# Mutating a nanobody against a nucleotidyl transferase domain protein

The target is a polymerase nucleotidyl transferase domain-containing protein from the Cyanobacteriota/Melainabacteria group.

Target sequence: MPKSKKIYSIEDIKNIIHSHEAVLQDKYKTVKFYLFGSYARGEQTAKSDIDLLVELEESISMFKFLDLEEDLEKIFGKKIDLGTPDSLKPYIKDSILKESITL

Starting nanobody, numbered sequentially along the chain: QVQLQESGGGTVQPGGSLKLSCSAAPELASRLKTVGWFRQAPGQEREFVAGIRRNFPDTYYADSVKGRFTISRDNAMNAVYLQMNSVKAEDTAVYYCAASRVYLAEFPPEDFLYWGQGTQVTVSS

A model of the two together, with the target as the first chain:
Amino acid sequence: MPKSKKIYSIEDIKNIIHSHEAVLQDKYKTVKFYLFGSYARGEQTAKSDIDLLVELEESISMFKFLDLEEDLEKIFGKKIDLGTPDSLKPYIKDSILKESITL
Amino acid sequence: QVQLQESGGGTVQPGGSLKLSCSAAPELASRLKTVGWFRQAPGQEREFVAGIRRNFPDTYYADSVKGRFTISRDNAMNAVYLQMNSVKAEDTAVYYCAASRVYLAEFPPEDFLYWGQGTQVTVSS
């Protein structure tokens, strides 16, 4: 039987990231997170992925990046779509960051 | 285990059209962020053909196929397609679908962890 899932507010997401910030920075060299997509627009549903961009102090391996995404999924209890600003083409990067919310 | 499946290959006349499909099991498909088509003719290096990323509208093409090939996806079916129009003899190759669980800014083959087994496209009169 499927259960109703919590729909986080933007403030919920900020608080959750801030409470894990030191551990994530230590383990993955994270610097800053940005929220975009449906959550940033206030259009999220119970089924919506949380769309995040992360700035890293330095490059990490693809496998370590996937571990970061998995840890975030455990922290939030929801699917995370994680990317980096540098993986985006310049004009898409500017558009996404302009509408994003710094966490 | 083979985790991506190509289909749609075959023989086509010069100037004709062919549509290739790439699919994955739903759980894998929901995790894929970058999908690319590559091709390799006998005695040639594997070359990038086209690419797409899951949550972004941009599509990417090798210069040799721009204006003739179109990459697209069907989110409901978790499939990625390559529409090949105005095909030429030089398009004869084995076509491979490849995917990554991360967003890639470039499409180097070594950054793709998931590969299909390939489907043959032959352009002949």
């Amino acid at each position: 039987m499927p259960k109703s899932k919590k729909i986080y507010s933007i403030e919920d997401i900020k608080n959750i990231i801030h409470s894990h910030e030191a551990v994530l920075q230590d383990k993955y060299k994270t610097v800053k997170f940005y929220l975009f997509g449906s959550y940033a627009r206030g259009e999220q549903t119970a089924k919506s992925d949380i769309d995040l961009l992360v700035e890293l102090e330095e490059s990490i391996s693809m496998f370590k990046f996937l571990d970061l995404e998995e840890d975030l999924e455990k922290i939030f209890g929801k699917k995370i779509d994680l990317g980096t600003p540098d993986s985006l083409k310049p004009y898409i990067k500017d558009s996404i960051l302009k509408e994003s919310i710094t966490l | 285990q083979v985790q991506l499946q190509e289909s749609g290959g075959g023989t086509v006349q010069p100037g004709g059209s062919l549509k290739l499909s790439c699919s994955a099991a739903p759980e894998l498909a929901s995790r894929l962020k970058t999908v690319g088509w590559f091709r390799q003719a006998p005695g040639q290096e594997r070359e990038f053909v086209a690419g797409i990323r899951r949550n972004f509208p941009d599509t990417y093409y090798a210069d040799s196929v721009k204006g003739r090939f179109t990459i697209s996806r069907d989110n409901a079916m978790n499939a990625v397609y390559l529409q090949m129009n105005s095909v030429k003899a030089e398009d004869t190759a084995v076509y491979y679908c490849a995917a990554s669980r991360v967003y890639l800014a470039e499409f180097p083959p070594e950054d793709f962890l998931y590969w299909g087994q390939g489907t043959q496209v032959t352009v002949s009169s």

All structures and outcomes here are computed rather than measured, with each mutation judged at a predicted binding interface.

## 1. p.Lys33Arg

The binder's Lys33, in CDR1, forms salt bridges with target Glu69 and Asp81 and a hydrogen bond to the backbone of Leu82. According to the prediction, p.Lys33Arg makes the binder worse at holding the target.

The mutant has no reliable pose to inspect. Arginine keeps the charge, so its broader tip may fit poorly among these partners. Lysine stays.

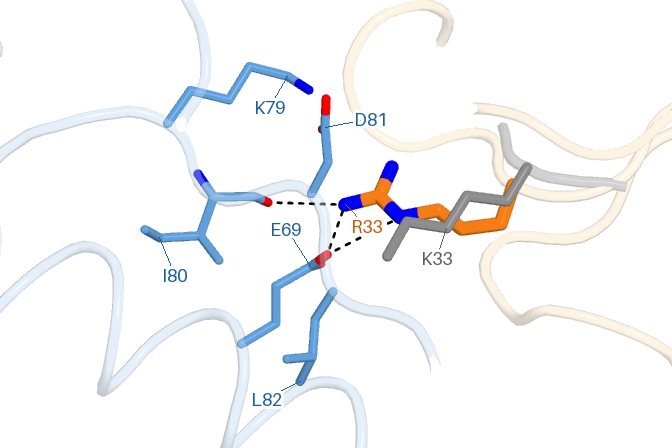
The p.Lys33Arg site near target Glu69, Asp81 and Leu82, with the old side chain gray, the new one orange and target residues blue. Dashes in these pictures mark polar contacts in a single prediction; the description keeps to bonds found in a majority of the models.

## 2. p.Arg53Lys

In CDR2, the binder's Arg53 hydrogen-bonds to the backbone of target Ser87. Modelled against the target, p.Arg53Lys is an improvement on the parent sequence.

Lysine makes the same bond, so the contacts do not explain the gain, though a slimmer side chain might settle more easily here. This mutant becomes the parent sequence.

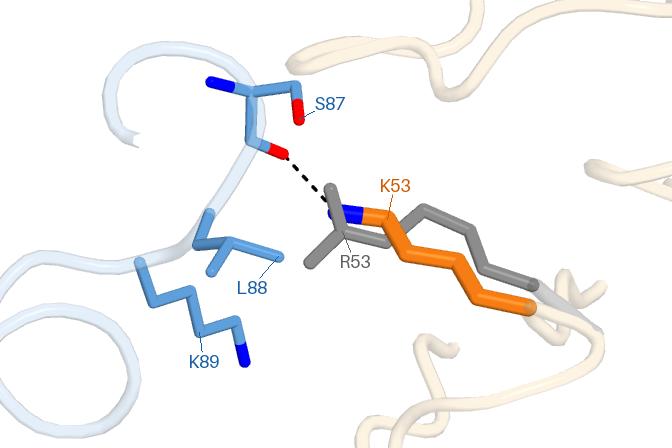
The p.Arg53Lys mutation beside target Ser87, Leu88 and Lys89.

## 3. p.Arg101Leu

The binder's Arg101, in CDR3, rests against Leu66 on a target helix. The p.Arg101Leu form is predicted to perform worse than the parent sequence.

Leucine seems a natural partner for leucine, but no dependable pose emerges. Arginine may offer both a long nonpolar stem and a charge suited to the acidic residues along that helix. It is kept.

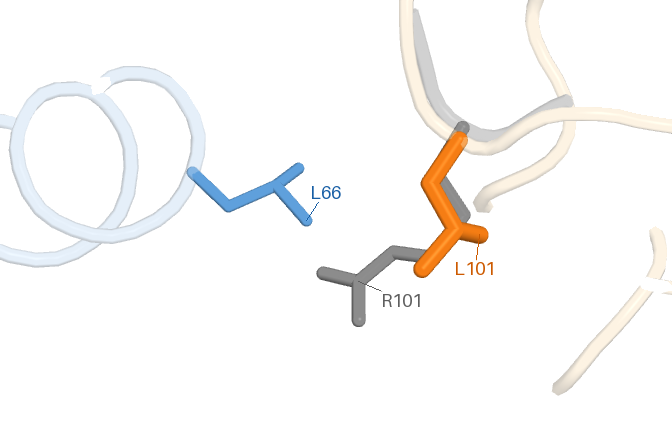
The p.Arg101Leu site with target Leu66.

## 4. p.Asp58Asn

Asp58, in the binder's CDR2, lies against target Ile92. The prediction is that p.Asp58Asn leaves the binder far worse at holding the target.

The model cannot place this mutant with confidence. Asparagine is nearly the same shape but neutral, which suggests that the negative charge matters, perhaps because target Lys89 is close. Aspartate stays.

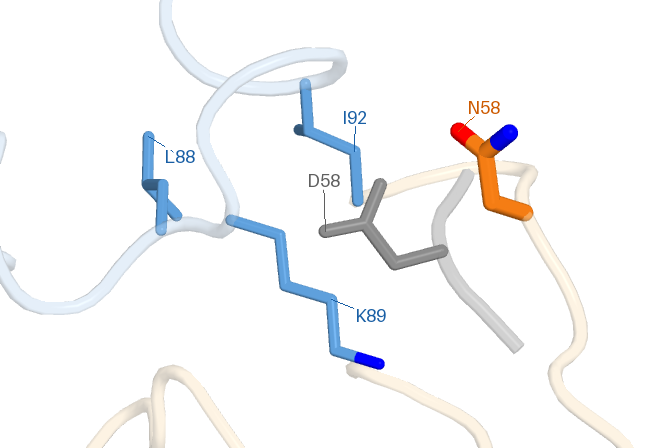
The p.Asp58Asn site near target Leu88, Lys89 and Ile92.

## 5. p.Asp58Met

The same binder aspartate, next to target Ile92, now becomes a flexible, nonpolar methionine. Computationally, p.Asp58Met is a regression from the parent sequence.

Methionine still contacts Ile92. That may explain why it costs less than asparagine, while the missing charge would explain why both fall short. The parent sequence is unchanged.

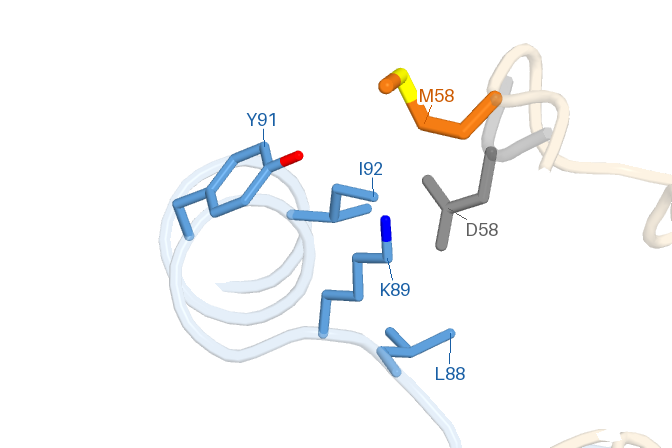
The p.Asp58Met mutation among target Lys89, Tyr91 and Ile92.

## 6. p.Ala105Lys + p.Phe107Tyr

Both binder residues belong to CDR3: Ala105 sits against target Ser87, while Phe107 has no consistent partner. Against the target, the double mutant is expected to perform better than the parent sequence.

Lys105 only grazes target Asp86 and Ser87, and Tyr107 also finds no lasting contact. A positive charge near Asp86 could help, but neither mutation is tested alone, so neither can take the credit. Both are carried forward.

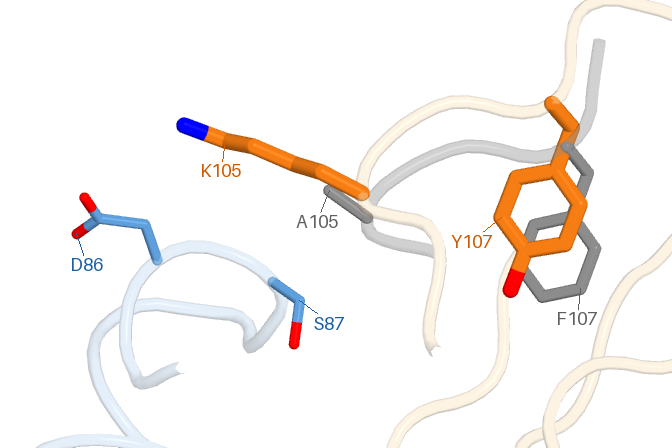
The p.Ala105Lys + p.Phe107Tyr mutant with target Asp86 and Ser87.

## 7. p.Lys33Arg

This mutation returns in the updated parent sequence, where binder Lys33 pairs with target Glu69 and leans on Asp81. According to the prediction, it makes the binder far worse at holding the target.

Again there is no trustworthy pose. A loss in both backgrounds suggests that the site needs lysine's shape as well as its charge, and Lys33 remains.

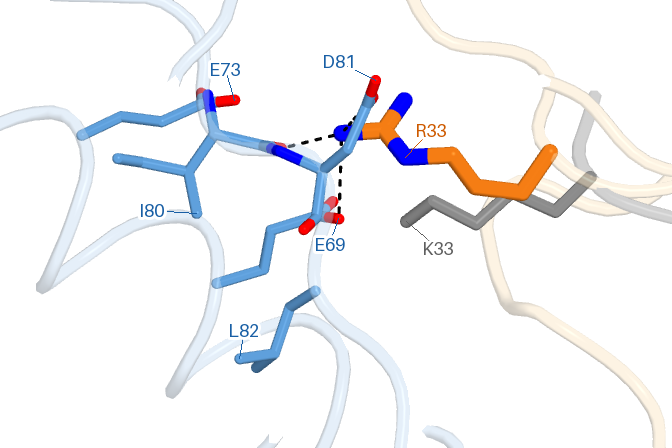
The p.Lys33Arg site near target Glu69, Glu73 and Asp81.

## 8. p.Leu113Tyr

The binder's Leu113, in CDR3, touches Met62 on a target helix. In the model, p.Leu113Tyr is a large regression from the parent sequence.

The mutant's placement is uncertain, leaving no contacts to interpret. A bulky aromatic ring may crowd Met62 or disturb the binder's own loop. Leucine stays.

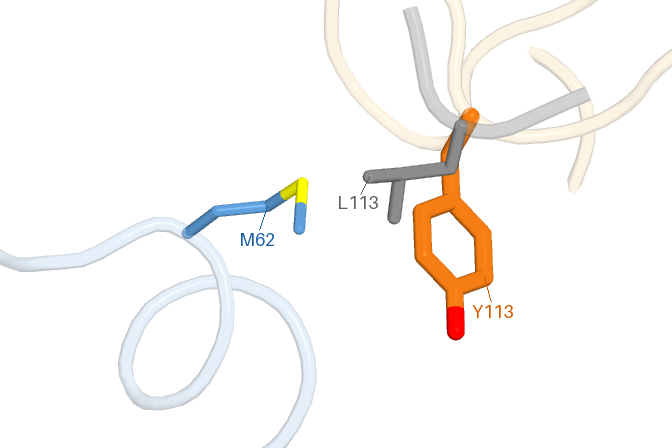
The p.Leu113Tyr site with target Met62.

## 9. p.Asn55Lys

Asn55, in the binder's CDR2, hydrogen-bonds to target Asp81. The p.Asn55Lys form is predicted to perform better than the parent sequence.

Lysine forms salt bridges with target Asp49 and Asp51 while lying against Asp81. Bringing a positive charge into this acidic cluster probably outweighs the loss of a hydrogen bond from binder Asp58 to the backbone of target Lys89. This mutant is the new parent sequence.

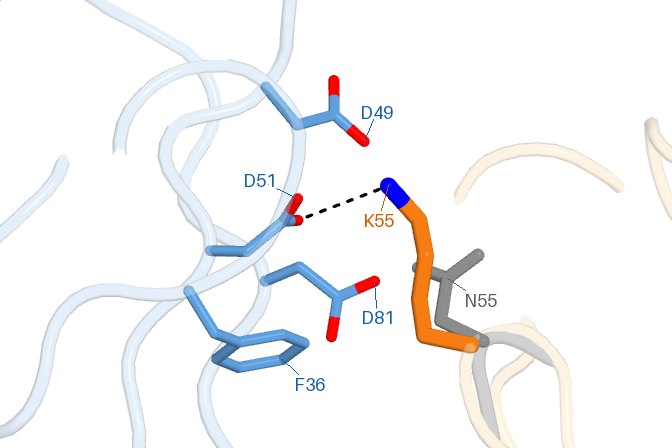
The p.Asn55Lys mutation among target Phe36, Asp49, Asp51 and Asp81.

## 10. p.Ser30Thr

The binder's Ser30, in CDR1, hydrogen-bonds to target Lys79 through both its backbone and its side chain. The prediction finds p.Ser30Thr essentially no better or worse at holding the target.

Threonine retains a hydroxyl and the same bonds. Elsewhere, binder Arg31 moves near the like charge of target Lys79, and binder Asp58 trades packing against target Lys89 for a bond to its backbone. Serine is kept.

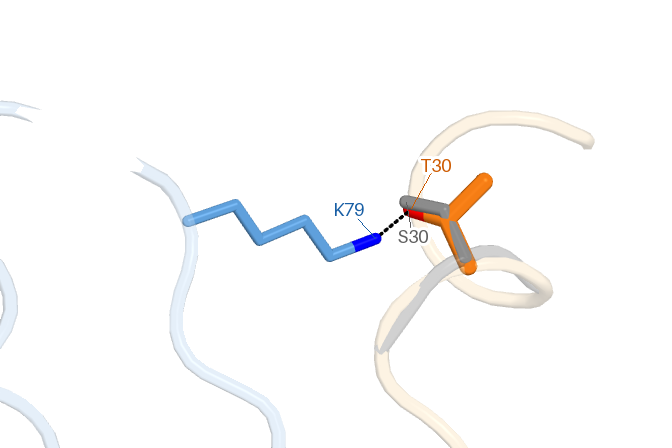
The p.Ser30Thr mutation beside target Lys79.

## 11. p.Lys33Glu + p.Lys53Phe

Binder Lys33 engages target Glu69, Asp81 and the Leu82 backbone, while binder Lys53 bonds to the backbone of target Ser87. Modelled against the target, the pair is a large regression from the parent sequence.

No convincing pose results. Glutamate would face acidic neighbors, and phenylalanine's side chain cannot donate a hydrogen bond. Either could be responsible, and both are dropped.

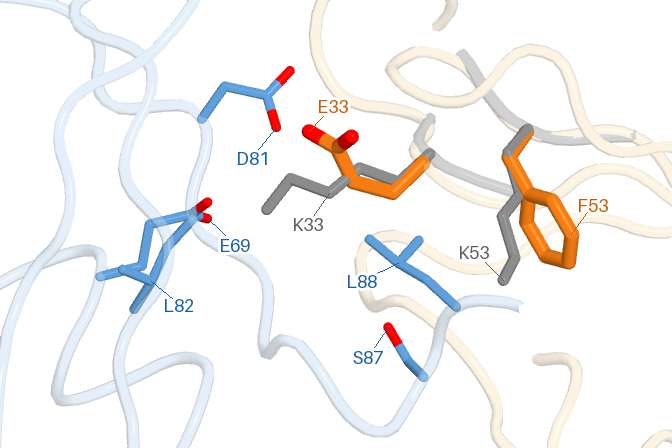
The p.Lys33Glu + p.Lys53Phe mutant laid onto the earlier design's pose, with target Glu69, Asp81, Leu82 and Ser87.

## 12. p.Arg54Trp + p.Leu104Gln

The binder's Arg54, in CDR2, forms a salt bridge with target Asp81, although it also sits near the positive Lys79. Binder Leu104, in CDR3, brushes target Met62 and Ser87. This form is expected to perform far worse than the parent sequence.

Trp54 has no stable partner, and Gln104 only skims Ser87. Binder Lys55 also loses its bridge to target Asp49, though binder Lys33, Phe56 and Asp58 gain contacts. Weaker pairing with the acidic cluster is a plausible cause, but the mutations cannot be separated. Neither is kept.

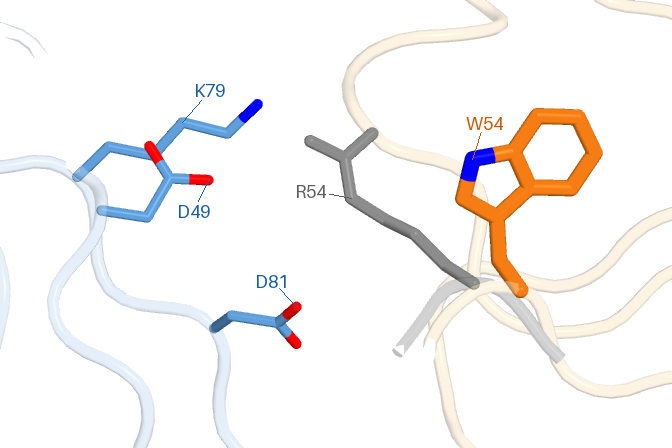
The p.Arg54Trp mutation near target Asp49, Lys79 and Asp81.

## 13. p.Ser30Gln + p.Asp58Asn

Binder Ser30 bonds to target Lys79, and binder Asp58 now nestles against target Lys89 and Ile92. According to the prediction, these mutations together make the binder far worse at holding the target.

Gln30 keeps only the backbone bond. Asn58 retains Ile92 but loses Lys89, as does the backbone of neighboring binder Thr59. Since p.Asp58Asn was very costly alone, it is the likelier cause. Both are discarded.

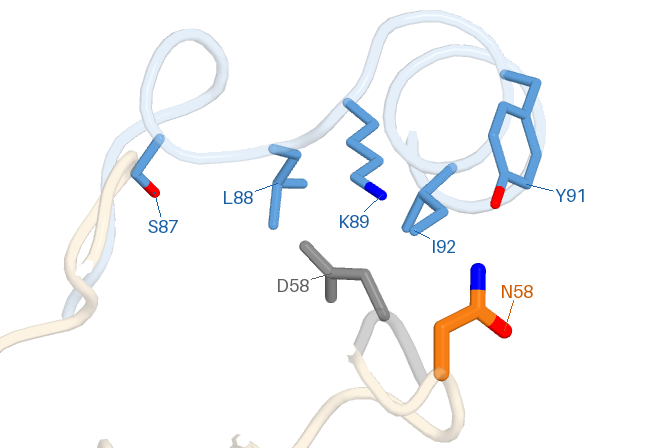
The p.Asp58Asn mutation near target Lys89, Tyr91 and Ile92.

## 14. p.Phe56Ile + p.Tyr60Phe

In CDR2, the binder's Phe56 fills a hydrophobic patch of target Phe36, Leu53, Leu88 and Ile96, while binder Tyr60 lies along target Lys89. Computationally, the pair is a large regression from the parent sequence.

Ile56 reaches only Leu88 and Ile96, and binder Pro57 loses target Ile92. Phe60 still touches Lys89. New contacts, including a salt bridge from binder Asp58 to Lys89, do not compensate. An underfilled patch seems likely, though the missing tyrosine hydroxyl may contribute. The parent sequence stands.

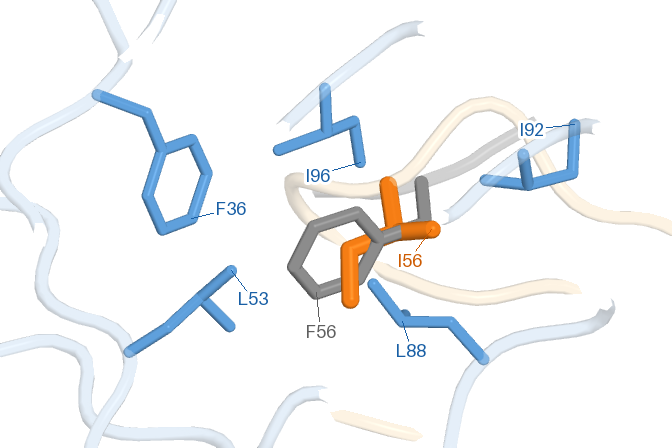
The p.Phe56Ile mutation among target Phe36, Leu53, Leu88 and Ile96.

## 15. p.Asp111Phe

Asp111, in the binder's CDR3, makes only glancing contact with target Met62. The p.Asp111Phe form is predicted to perform on a par with the parent sequence.

Phenylalanine gets no firmer purchase on Met62, suggesting that this position is too peripheral for a ring to help. Binder Asp58 again swaps packing for a backbone bond at target Lys89. The mutation is not adopted.

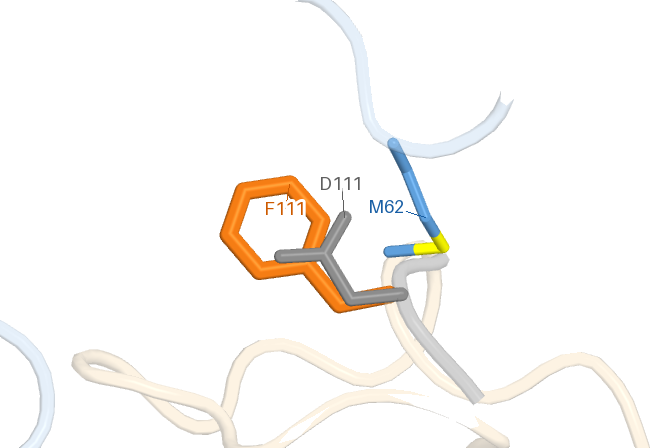
The p.Asp111Phe mutation with target Met62.

## 16. p.Pro109Thr

The binder's Pro109, also in CDR3, has no regular contact with the target. In the prediction, p.Pro109Thr leaves the binder about as good at holding the target as before.

Threonine finds no partner either, and the loop apparently does not depend on proline's rigidity here. Proline stays.

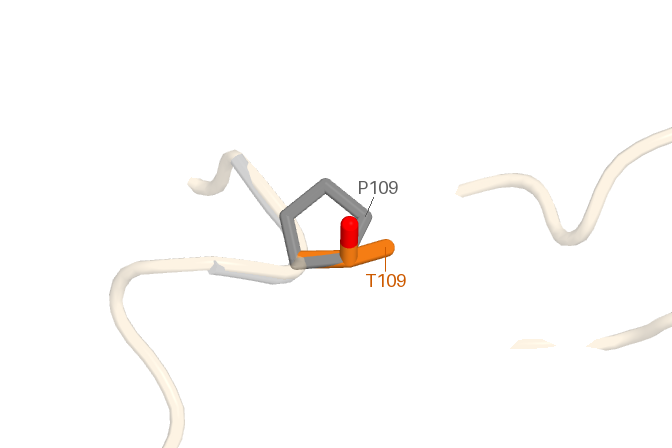
The p.Pro109Thr mutation, with no target residue close enough to draw.

## 17. p.Ser30Ala

This mutation removes the hydroxyl with which binder Ser30 bonds to target Lys79. Modelled against the target, p.Ser30Ala amounts to no real change from the parent sequence.

The backbone bond survives, and binder Arg54 no longer sits close to Lys79's like charge. The hydroxyl appears dispensable, but with no gain the parent sequence keeps serine.

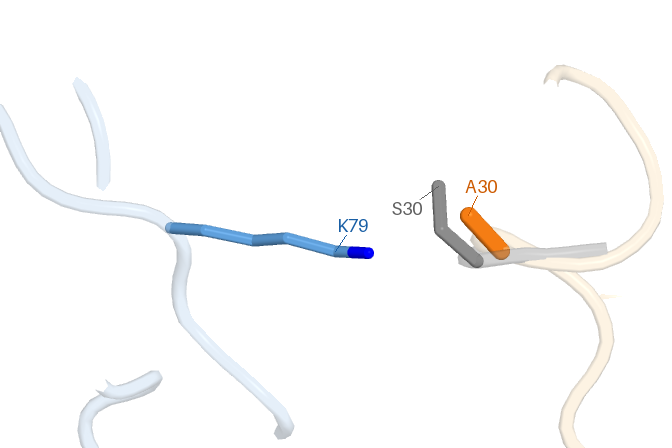
The p.Ser30Ala mutation beside target Lys79.

## 18. p.Ser30Asp

Binder Ser30, hydrogen-bonded to target Lys79, now becomes acidic. The p.Ser30Asp form is expected to perform about level with the parent sequence.

Aspartate keeps the backbone bond and rests against Lys79 without forming a salt bridge. Every substitution tried here preserves that backbone bond, which may explain why the single mutants matter so little. Serine remains.

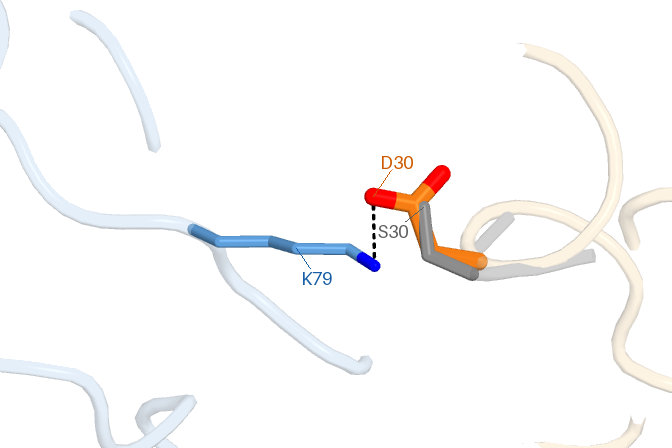
The p.Ser30Asp mutation beside target Lys79.

## 19. p.Leu113Thr

Binder Leu113, against target Met62, is replaced by a smaller, more polar residue. According to the prediction, p.Leu113Thr makes the binder no better or worse to any clear degree.

Threonine only just reaches Met62. Set beside the tyrosine mutant, this suggests that excess bulk matters more here than close packing. Leucine is retained.

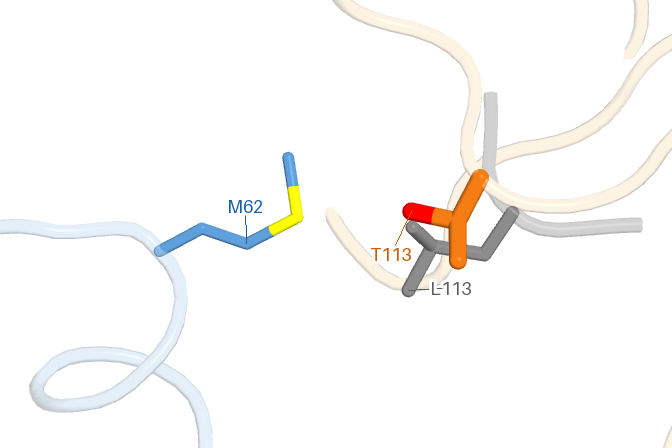
The p.Leu113Thr mutation with target Met62.

## What this target wants from a binder

The best design carries p.Arg53Lys + p.Asn55Lys + p.Ala105Lys + p.Phe107Tyr. It is predicted to be far better than the starting nanobody, with moderate confidence in its interface.

Final sequence: QVQLQESGGGTVQPGGSLKLSCSAAPELASRLKTVGWFRQAPGQEREFVAGIKRKFPDTYYADSVKGRFTISRDNAMNAVYLQMNSVKAEDTAVYYCAASRVYLKEYPPEDFLYWGQGTQVTVSS

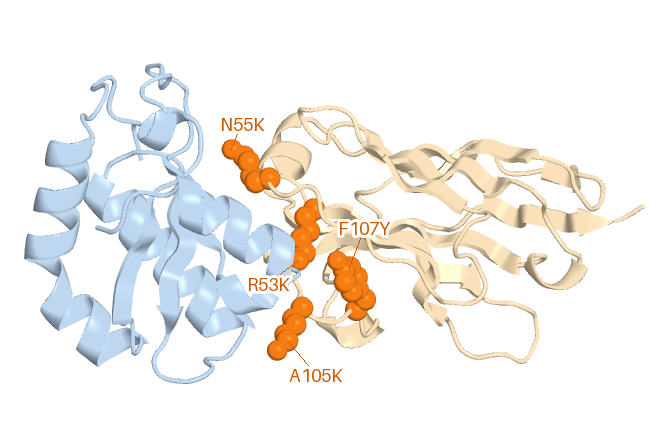
The final complex, with the target pale blue, the binder pale orange and side chains that differ from the start as orange spheres.

The predictions favor positive side chains facing the target's acidic residues: binder Lys33 at Glu69, Arg54 at Asp81, and Lys55 at Asp49 and Asp51. Shape appears to count too, since lysine is preferred to arginine at binder positions 33 and 53, the latter bonding to the backbone of target Ser87.

They also favor keeping the binder's aromatic Phe56 in the hydrophobic patch, acidic Asp58 beside target Lys89, and Arg101 against target Leu66. Binder Lys105 and Tyr107 are supported only as a pair. Binder Arg31, Val102 and Tyr103 contact target Glu73, the Met62–Phe65–Leu66 surface and the Asp81 strand, respectively, but are untested.

The changes to avoid, on these predictions, are neutralizing binder Asp58, replacing Lys33 or Arg101, and putting a bulky ring at 113. Removing the charge at 54 or shrinking 56 also looks risky, though each is tested only alongside another mutation. Binder positions 30, 109 and 111 tolerate the single substitutions tried, with no predicted benefit.